# Nanobody substitutions against a HindI endonuclease subunit-like domain

The target was a bacterial type I restriction enzyme HindI endonuclease subunit-like C-terminal domain-containing protein.

Target sequence: MTFKKTEKEIIKAIVKYDEDAQKMGLSTYEYAFYTAVANNESAKELMGKDKLRELAVVLTETIRKNASIDWTIKENVRAKMKVAVKRLLRKYGYPPDMQLLATETVLKQAEKIAEEIVNND

Starting nanobody (numbered sequentially): QVQLQESGGGSVQPGGSLTLSCAASGYAEGAVAMGWFRQAPGKENEGVAAITAFVGDTTYADSVKGRFTISRDNAKDTVYLRMNSLKPEDTAIYYCASLRRFRLDSRDVLYWGQGTQVTVSS

Backbone model:
Amino acid sequence: MTFKKTEKEIIKAIVKYDEDAQKMGLSTYEYAFYTAVANNESAKELMGKDKLRELAVVLTETIRKNASIDWTIKENVRAKMKVAVKRLLRKYGYPPDMQLLATETVLKQAEKIAEEIVNND
Amino acid sequence: QVQLQESGGGSVQPGGSLTLSCAASGYAEGAVAMGWFRQAPGKENEGVAAITAFVGDTTYADSVKGRFTISRDNAKDTVYLRMNSLKPEDTAIYYCASLRRFRLDSRDVLYWGQGTQVTVSS
């Protein structure tokens, strides 16, 4: 059945995602941020895998420290988070022409898992 | 496999200073930071300070902020903890640690050193 085939494909993708995170020694949340910043060939070439991995871990902790239960709906809290993420990307030497896109991708990932990030302290 | 060796512990009077060193050998797969934890007699292990490998970001426990400084010499694979204005409550065994996350949580420790004693008393 097309529906059951789609469910099997979704489950297979989730299992592979978790396996890829484990291979890098990252939590599912850290890996989500890693993929957001590593989905850029010039960033991979310029910074390398290990530096992007450290960036992902530091991003996760920064988001956790600045998150509140209502951060996704309060504009001033979201703006503060955006500044913090931009500052980290700059500090790590992320390609300047891609920093805005990477910041928005990181924030979008954070919104998707906001409750789990806050609760996984 | 990773080996962490602390040195620089000892006894000092209140207000004194000490610098701890931690020499790392081997590769700590998954580590993003090095740090210091401490355990005083009868108390729980607590994080003291940590520093990241690439950019050298630092974090400190509130109890030591402004008095302790963590630093790193990548050429020597060595992390330092300079402790100023030492108090009797800083008396503890200090452990070097490699960390998989950038936070002061012992559950994130990948490898521990053997520990070095710091005693602050008159």

All structures and binding changes described here were computed rather than measured.

## V55W

Bearing the V55W substitution in CDR2, the binder was predicted to bind the target far less strongly. V55 had rested against target Y92 and hydrogen-bonded to target E54 through its backbone. The mutant could not be placed reliably, perhaps because tryptophan was too bulky for this space. The starting design remained the running best.

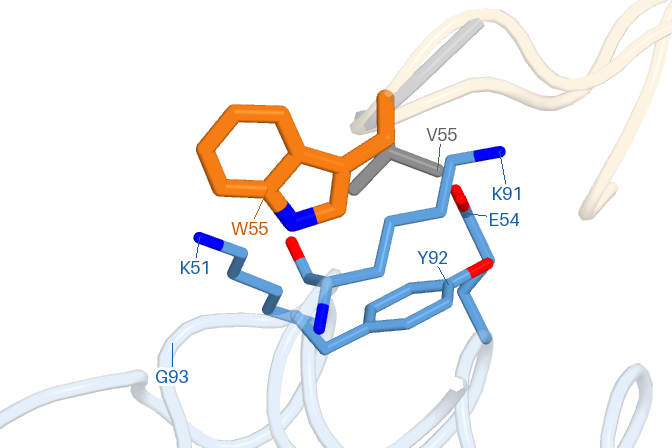
V55W overlaid on the earlier pose, with the old side chain gray, the new one orange, and target residues including E54 and Y92 blue. The close-ups each come from a single predicted structure, whose polar contacts are dashed; the discussion ignores those that don't recur across predictions.

## G30H

For G30H in CDR1, the predicted effect on binding was favorable. Glycine had only grazed target R53, whereas histidine lay against target M24, G25 and R53 and formed a backbone hydrogen bond with R53. Adding a side chain apparently extended the interface over unused surface. This mutant became the running best.

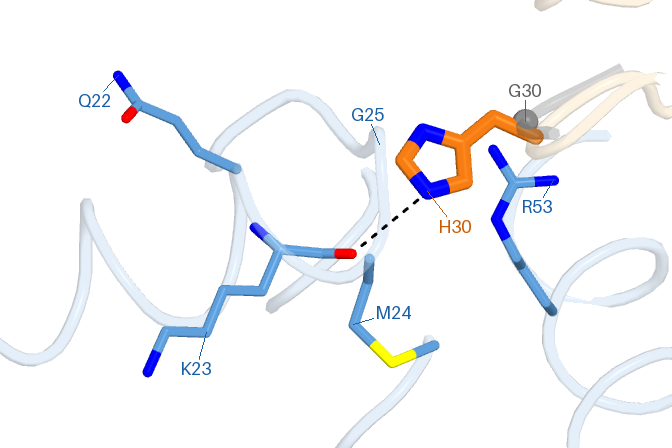
G30H with target K23, M24, G25 and R53.

## D57E and R103Y

In the mutant carrying D57E (CDR2) and R103Y (CDR3), the modelled hold on the target was essentially unchanged. The longer glutamate kept the salt bridge to target K91, added one to R87 and touched L88. Tyrosine escaped arginine's like-charge approach to target R64 but surrendered its salt bridge to D121. Elsewhere, binder T59 gained a hydrogen bond to target K65, and binder V32 lost contact with target E54. Gains and losses may have cancelled, and neither substitution was kept.

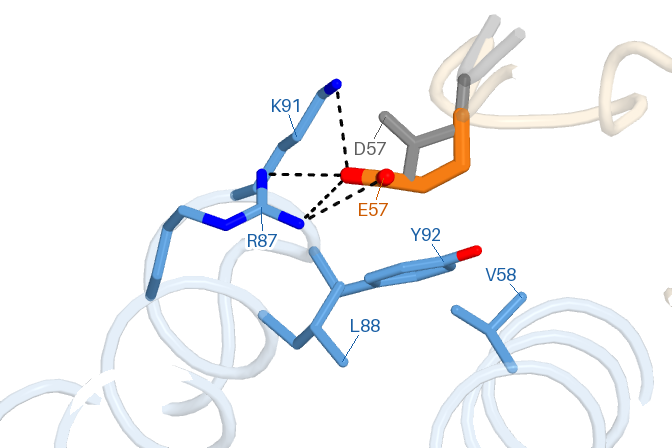
D57E with target R87, L88, K91 and Y92.

## A53I and D57L

Predicted affinity improved after A53I and D57L, both in CDR2. Isoleucine preserved alanine's backbone hydrogen bond to target E54. Leucine gave up the salt bridge to target K91 and instead nestled against both K91 and Y92. The lysine's hydrocarbon stem and the tyrosine ring plausibly suited a nonpolar partner, although neither substitution was tested alone. Both joined H30 in the running best.

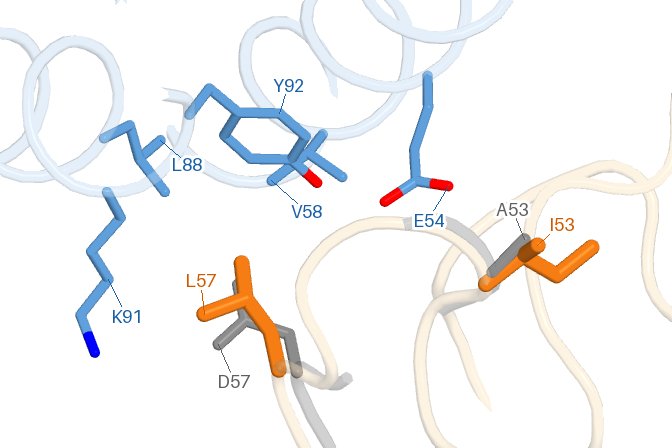
D57L and A53I with target E54, L88, K91 and Y92.

## H30G and R103S

For binding to the target, H30G with R103S was computed to be detrimental. Restoring glycine removed the contacts with target M24 and G25 and the hydrogen bond to R53. Serine made no lasting contact, whereas arginine had reached target E61 and D121. The earlier G30H result suggested that losing histidine contributed, but serine's share was unresolved. The running best stood.

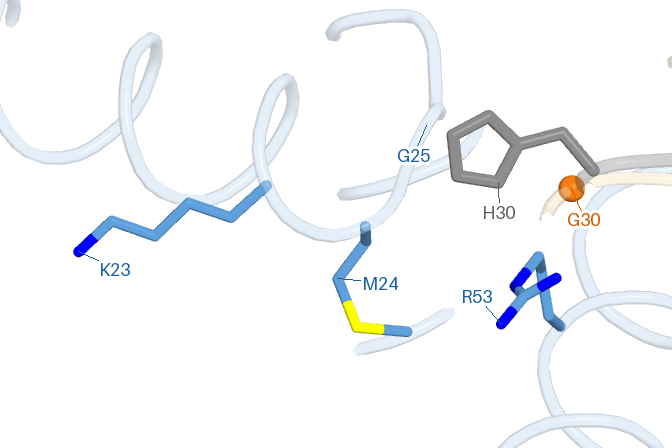
H30G with target M24, G25 and R53.

## I53V

It seemed that I53V left predicted affinity about where it was. Both residues hydrogen-bonded to target E54 through the backbone, an interaction that should depend little on one side-chain carbon. I53 was retained.

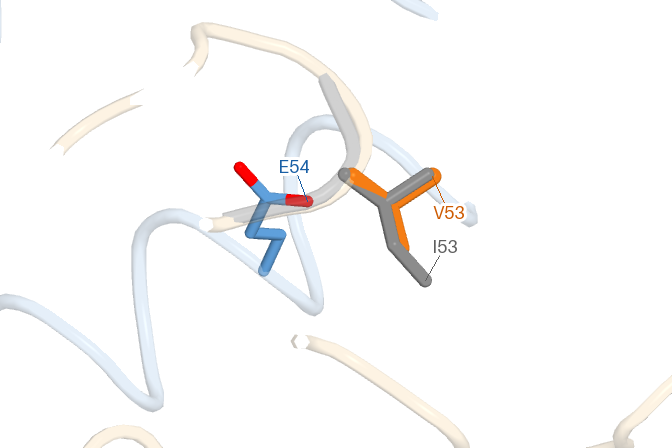
I53V with target E54.

## V55A

With V55A, the binder was expected to bind with roughly unchanged strength. Alanine lost contact with target K91 but still touched Y92 and kept the backbone hydrogen bond to E54. Taken with V55W, this suggested that the position tolerated shrinking much better than a large increase in bulk. V55 stayed in the running best.

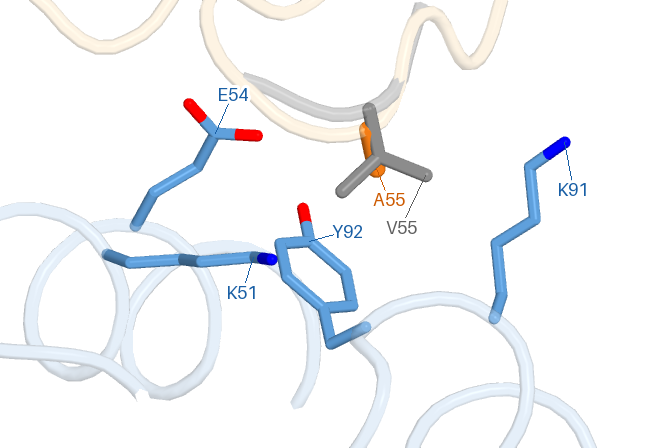
V55A with target E54, K91 and Y92.

## A31E and F54I

The computed binding verdict on A31E (CDR1) with F54I (CDR2) was neutral. Residue 31 only brushed target R53 before and after, forming no salt bridge. Isoleucine reproduced phenylalanine's contacts with target D50, K51 and E54, including the backbone hydrogen bond, so an aromatic ring appeared dispensable. Binder R101 gained a hydrogen bond to the backbone of target D121, while binder V32, V55 and R101 each lost some packing. Neither substitution was carried forward.

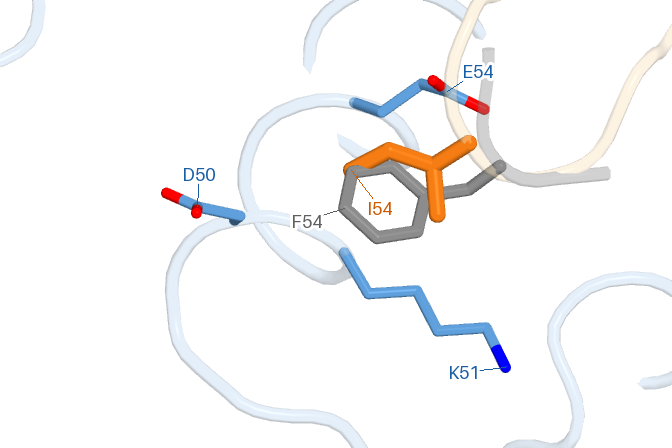
F54I with target D50, K51 and E54.

## R103K

In the R103K mutant, the binder's predicted hold was much the same. Lysine remained against target E61 but lost both the salt bridge to D121 and the close approach to positively charged R64. As with tyrosine, an attraction and a repulsion disappeared together and may have offset each other. R103 was retained.

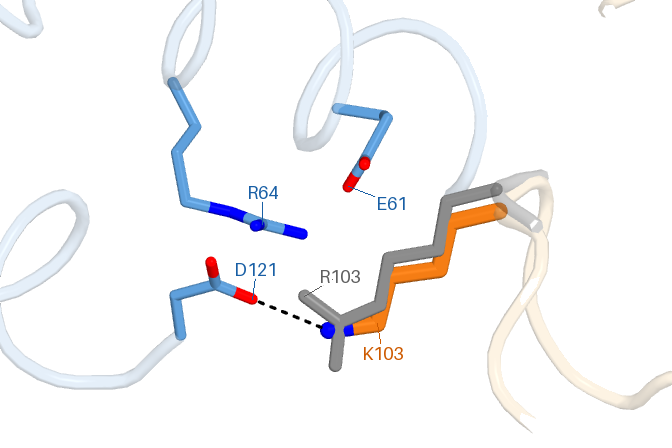
R103K with target E61, R64 and D121.

## F54H

Modelled affinity after F54H was about unchanged. Histidine lay against target D50, K51 and E54 and kept the backbone hydrogen bond to E54, suggesting that a more polar ring could fill the same role. The running best kept F54.

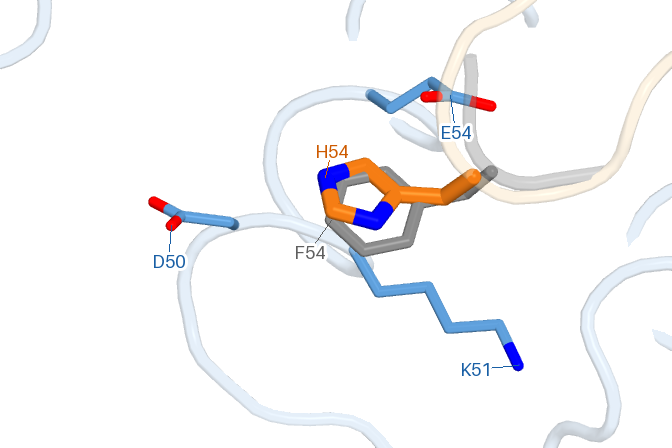
F54H with target D50, K51 and E54.

## F54E

F54E was predicted to be strongly detrimental to binding. No dependable binding geometry emerged. Phenylalanine had sat against the acidic target residues D50 and E54, and both isoleucine and histidine had been accommodated there, so repulsion of the new negative charge was a likely cause. The substitution was discarded.

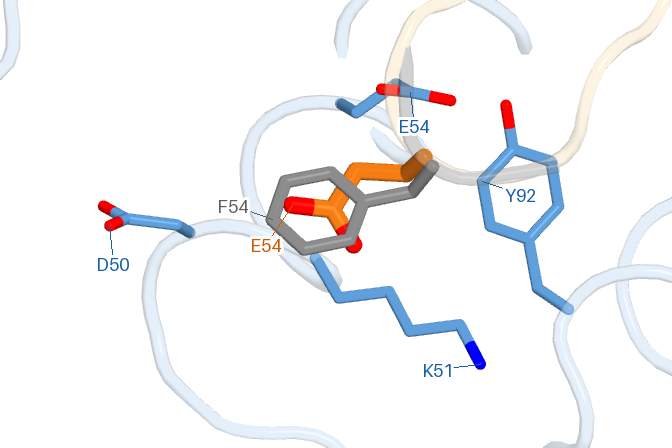
F54E overlaid on the earlier pose, with target D50, K51, E54 and Y92.

## T52N

T52N in CDR2 appeared to leave predicted affinity far lower. Threonine had both touched and hydrogen-bonded to target E54, whereas the mutant's position on the target was uncertain. Asparagine can also donate hydrogen bonds, but its different reach and shape may not have fitted beside this glutamate. T52 was retained.

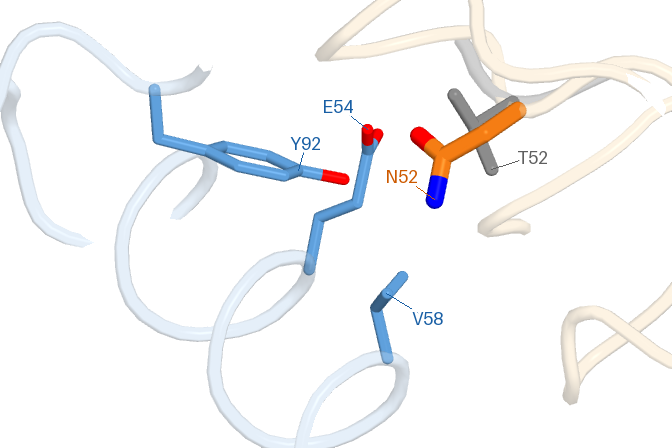
T52N overlaid on the earlier pose, with target E54, V58 and Y92.

## L57Y and F102V

Carrying L57Y and the CDR3 substitution F102V, the binder was predicted to bind less strongly. Tyrosine met target V58 and L88 instead of K91 and Y92. Valine touched target E61, abandoning phenylalanine's hydrophobic contact with V58. Either rearrangement could have been responsible, and neither substitution was kept.

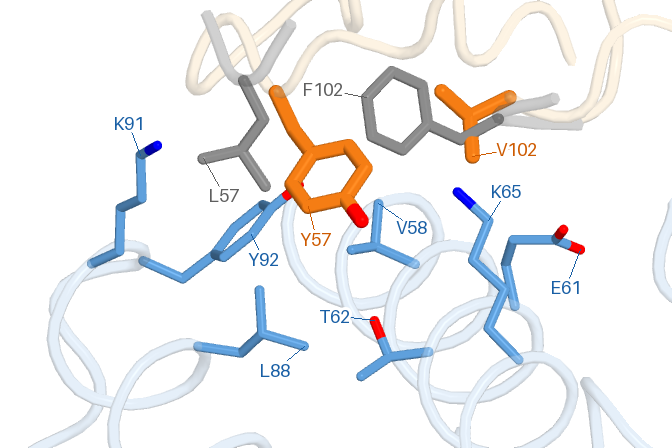
L57Y and F102V with target V58, E61, L88, K91 and Y92.

## V32E

For V32E in CDR1, the binding prediction was highly unfavorable. Valine had rested against target E54 and V57, and the mutant yielded no trustworthy arrangement of the complex. A carboxylate would probably be poorly accommodated between another acid and a hydrophobic side chain. The running best was unaltered.

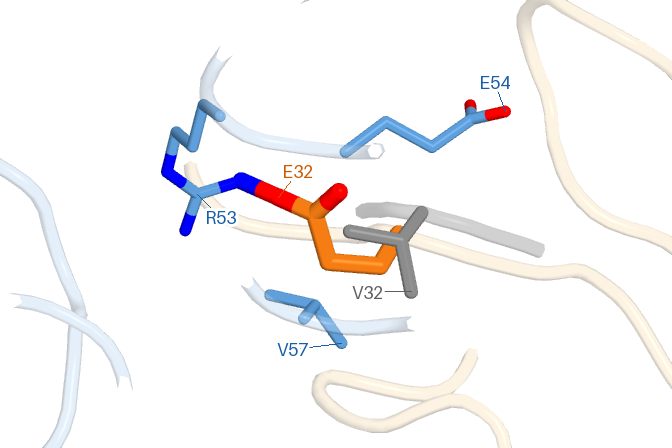
V32E overlaid on the earlier pose, with target R53, E54 and V57.

## A31W and R101L

In the mutant combining A31W with R101L (CDR3), the computed hold on the target was much weaker. Despite its size, tryptophan made only the same marginal contact with target R53 as alanine. Leucine still touched target V57 but could not form arginine's salt bridge to target E30. That loss was the most evident explanation, though an effect of tryptophan could not be excluded. Both substitutions were discarded.

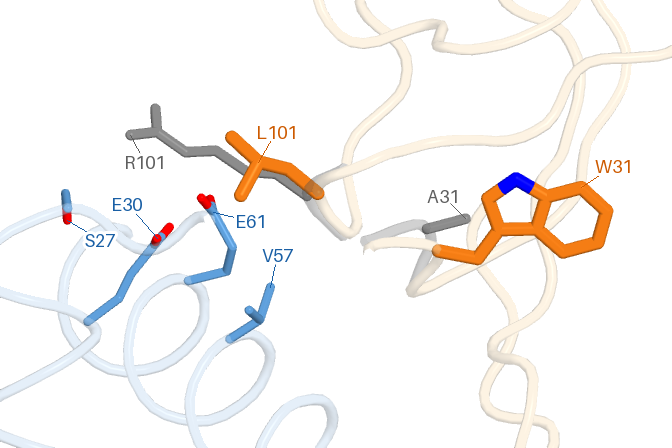
R101L and A31W with target S27, E30, V57 and E61.

## Final design

The best design overall carried G30H, A53I and D57L. It was predicted to bind far better than the starting nanobody, and its interface was modelled with moderate confidence.

Final sequence: QVQLQESGGGSVQPGGSLTLSCAASGYAEHAVAMGWFRQAPGKENEGVAAITIFVGLTTYADSVKGRFTISRDNAKDTVYLRMNSLKPEDTAIYYCASLRRFRLDSRDVLYWGQGTQVTVSS

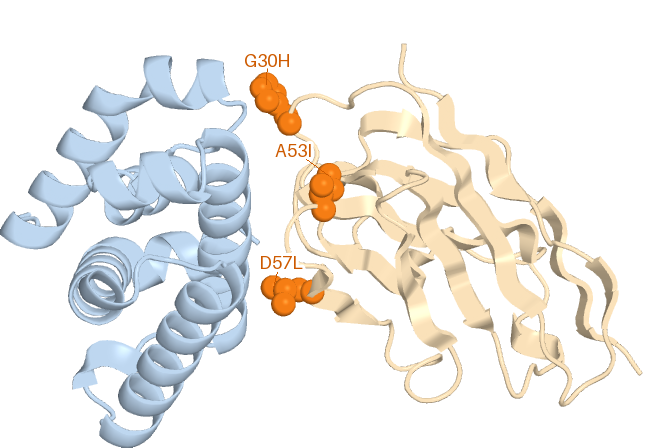
The final complex, with the target pale blue, the binder pale orange and side chains differing from the start as orange spheres.

## What the predictions favor

The modelled interface centered on helical target residue E54, which was hydrogen-bonded by binder T52 and the backbones of binder residues 53 to 55, and flanked by binder V32. Around it, the predictions favored threonine at binder position 52, valine at 32, a small nonpolar residue at 55, and phenylalanine, isoleucine or histidine at 54. Isoleucine and valine served equally at 53.

Further out, they favored histidine at binder position 30, against target M24, G25 and R53. On evidence from paired substitutions only, they also supported leucine at binder position 57 against target K91 and Y92, phenylalanine at 102 against target V58, and arginine at 101 opposite target E30. Binder position 103 accepted arginine or lysine, and apparently tyrosine, all long enough to reach target E61.

The clearest changes to avoid, according to the predictions, were negative charge at binder positions 32 and 54, tryptophan at 55, asparagine at 52, and the combination of A31W with R101L.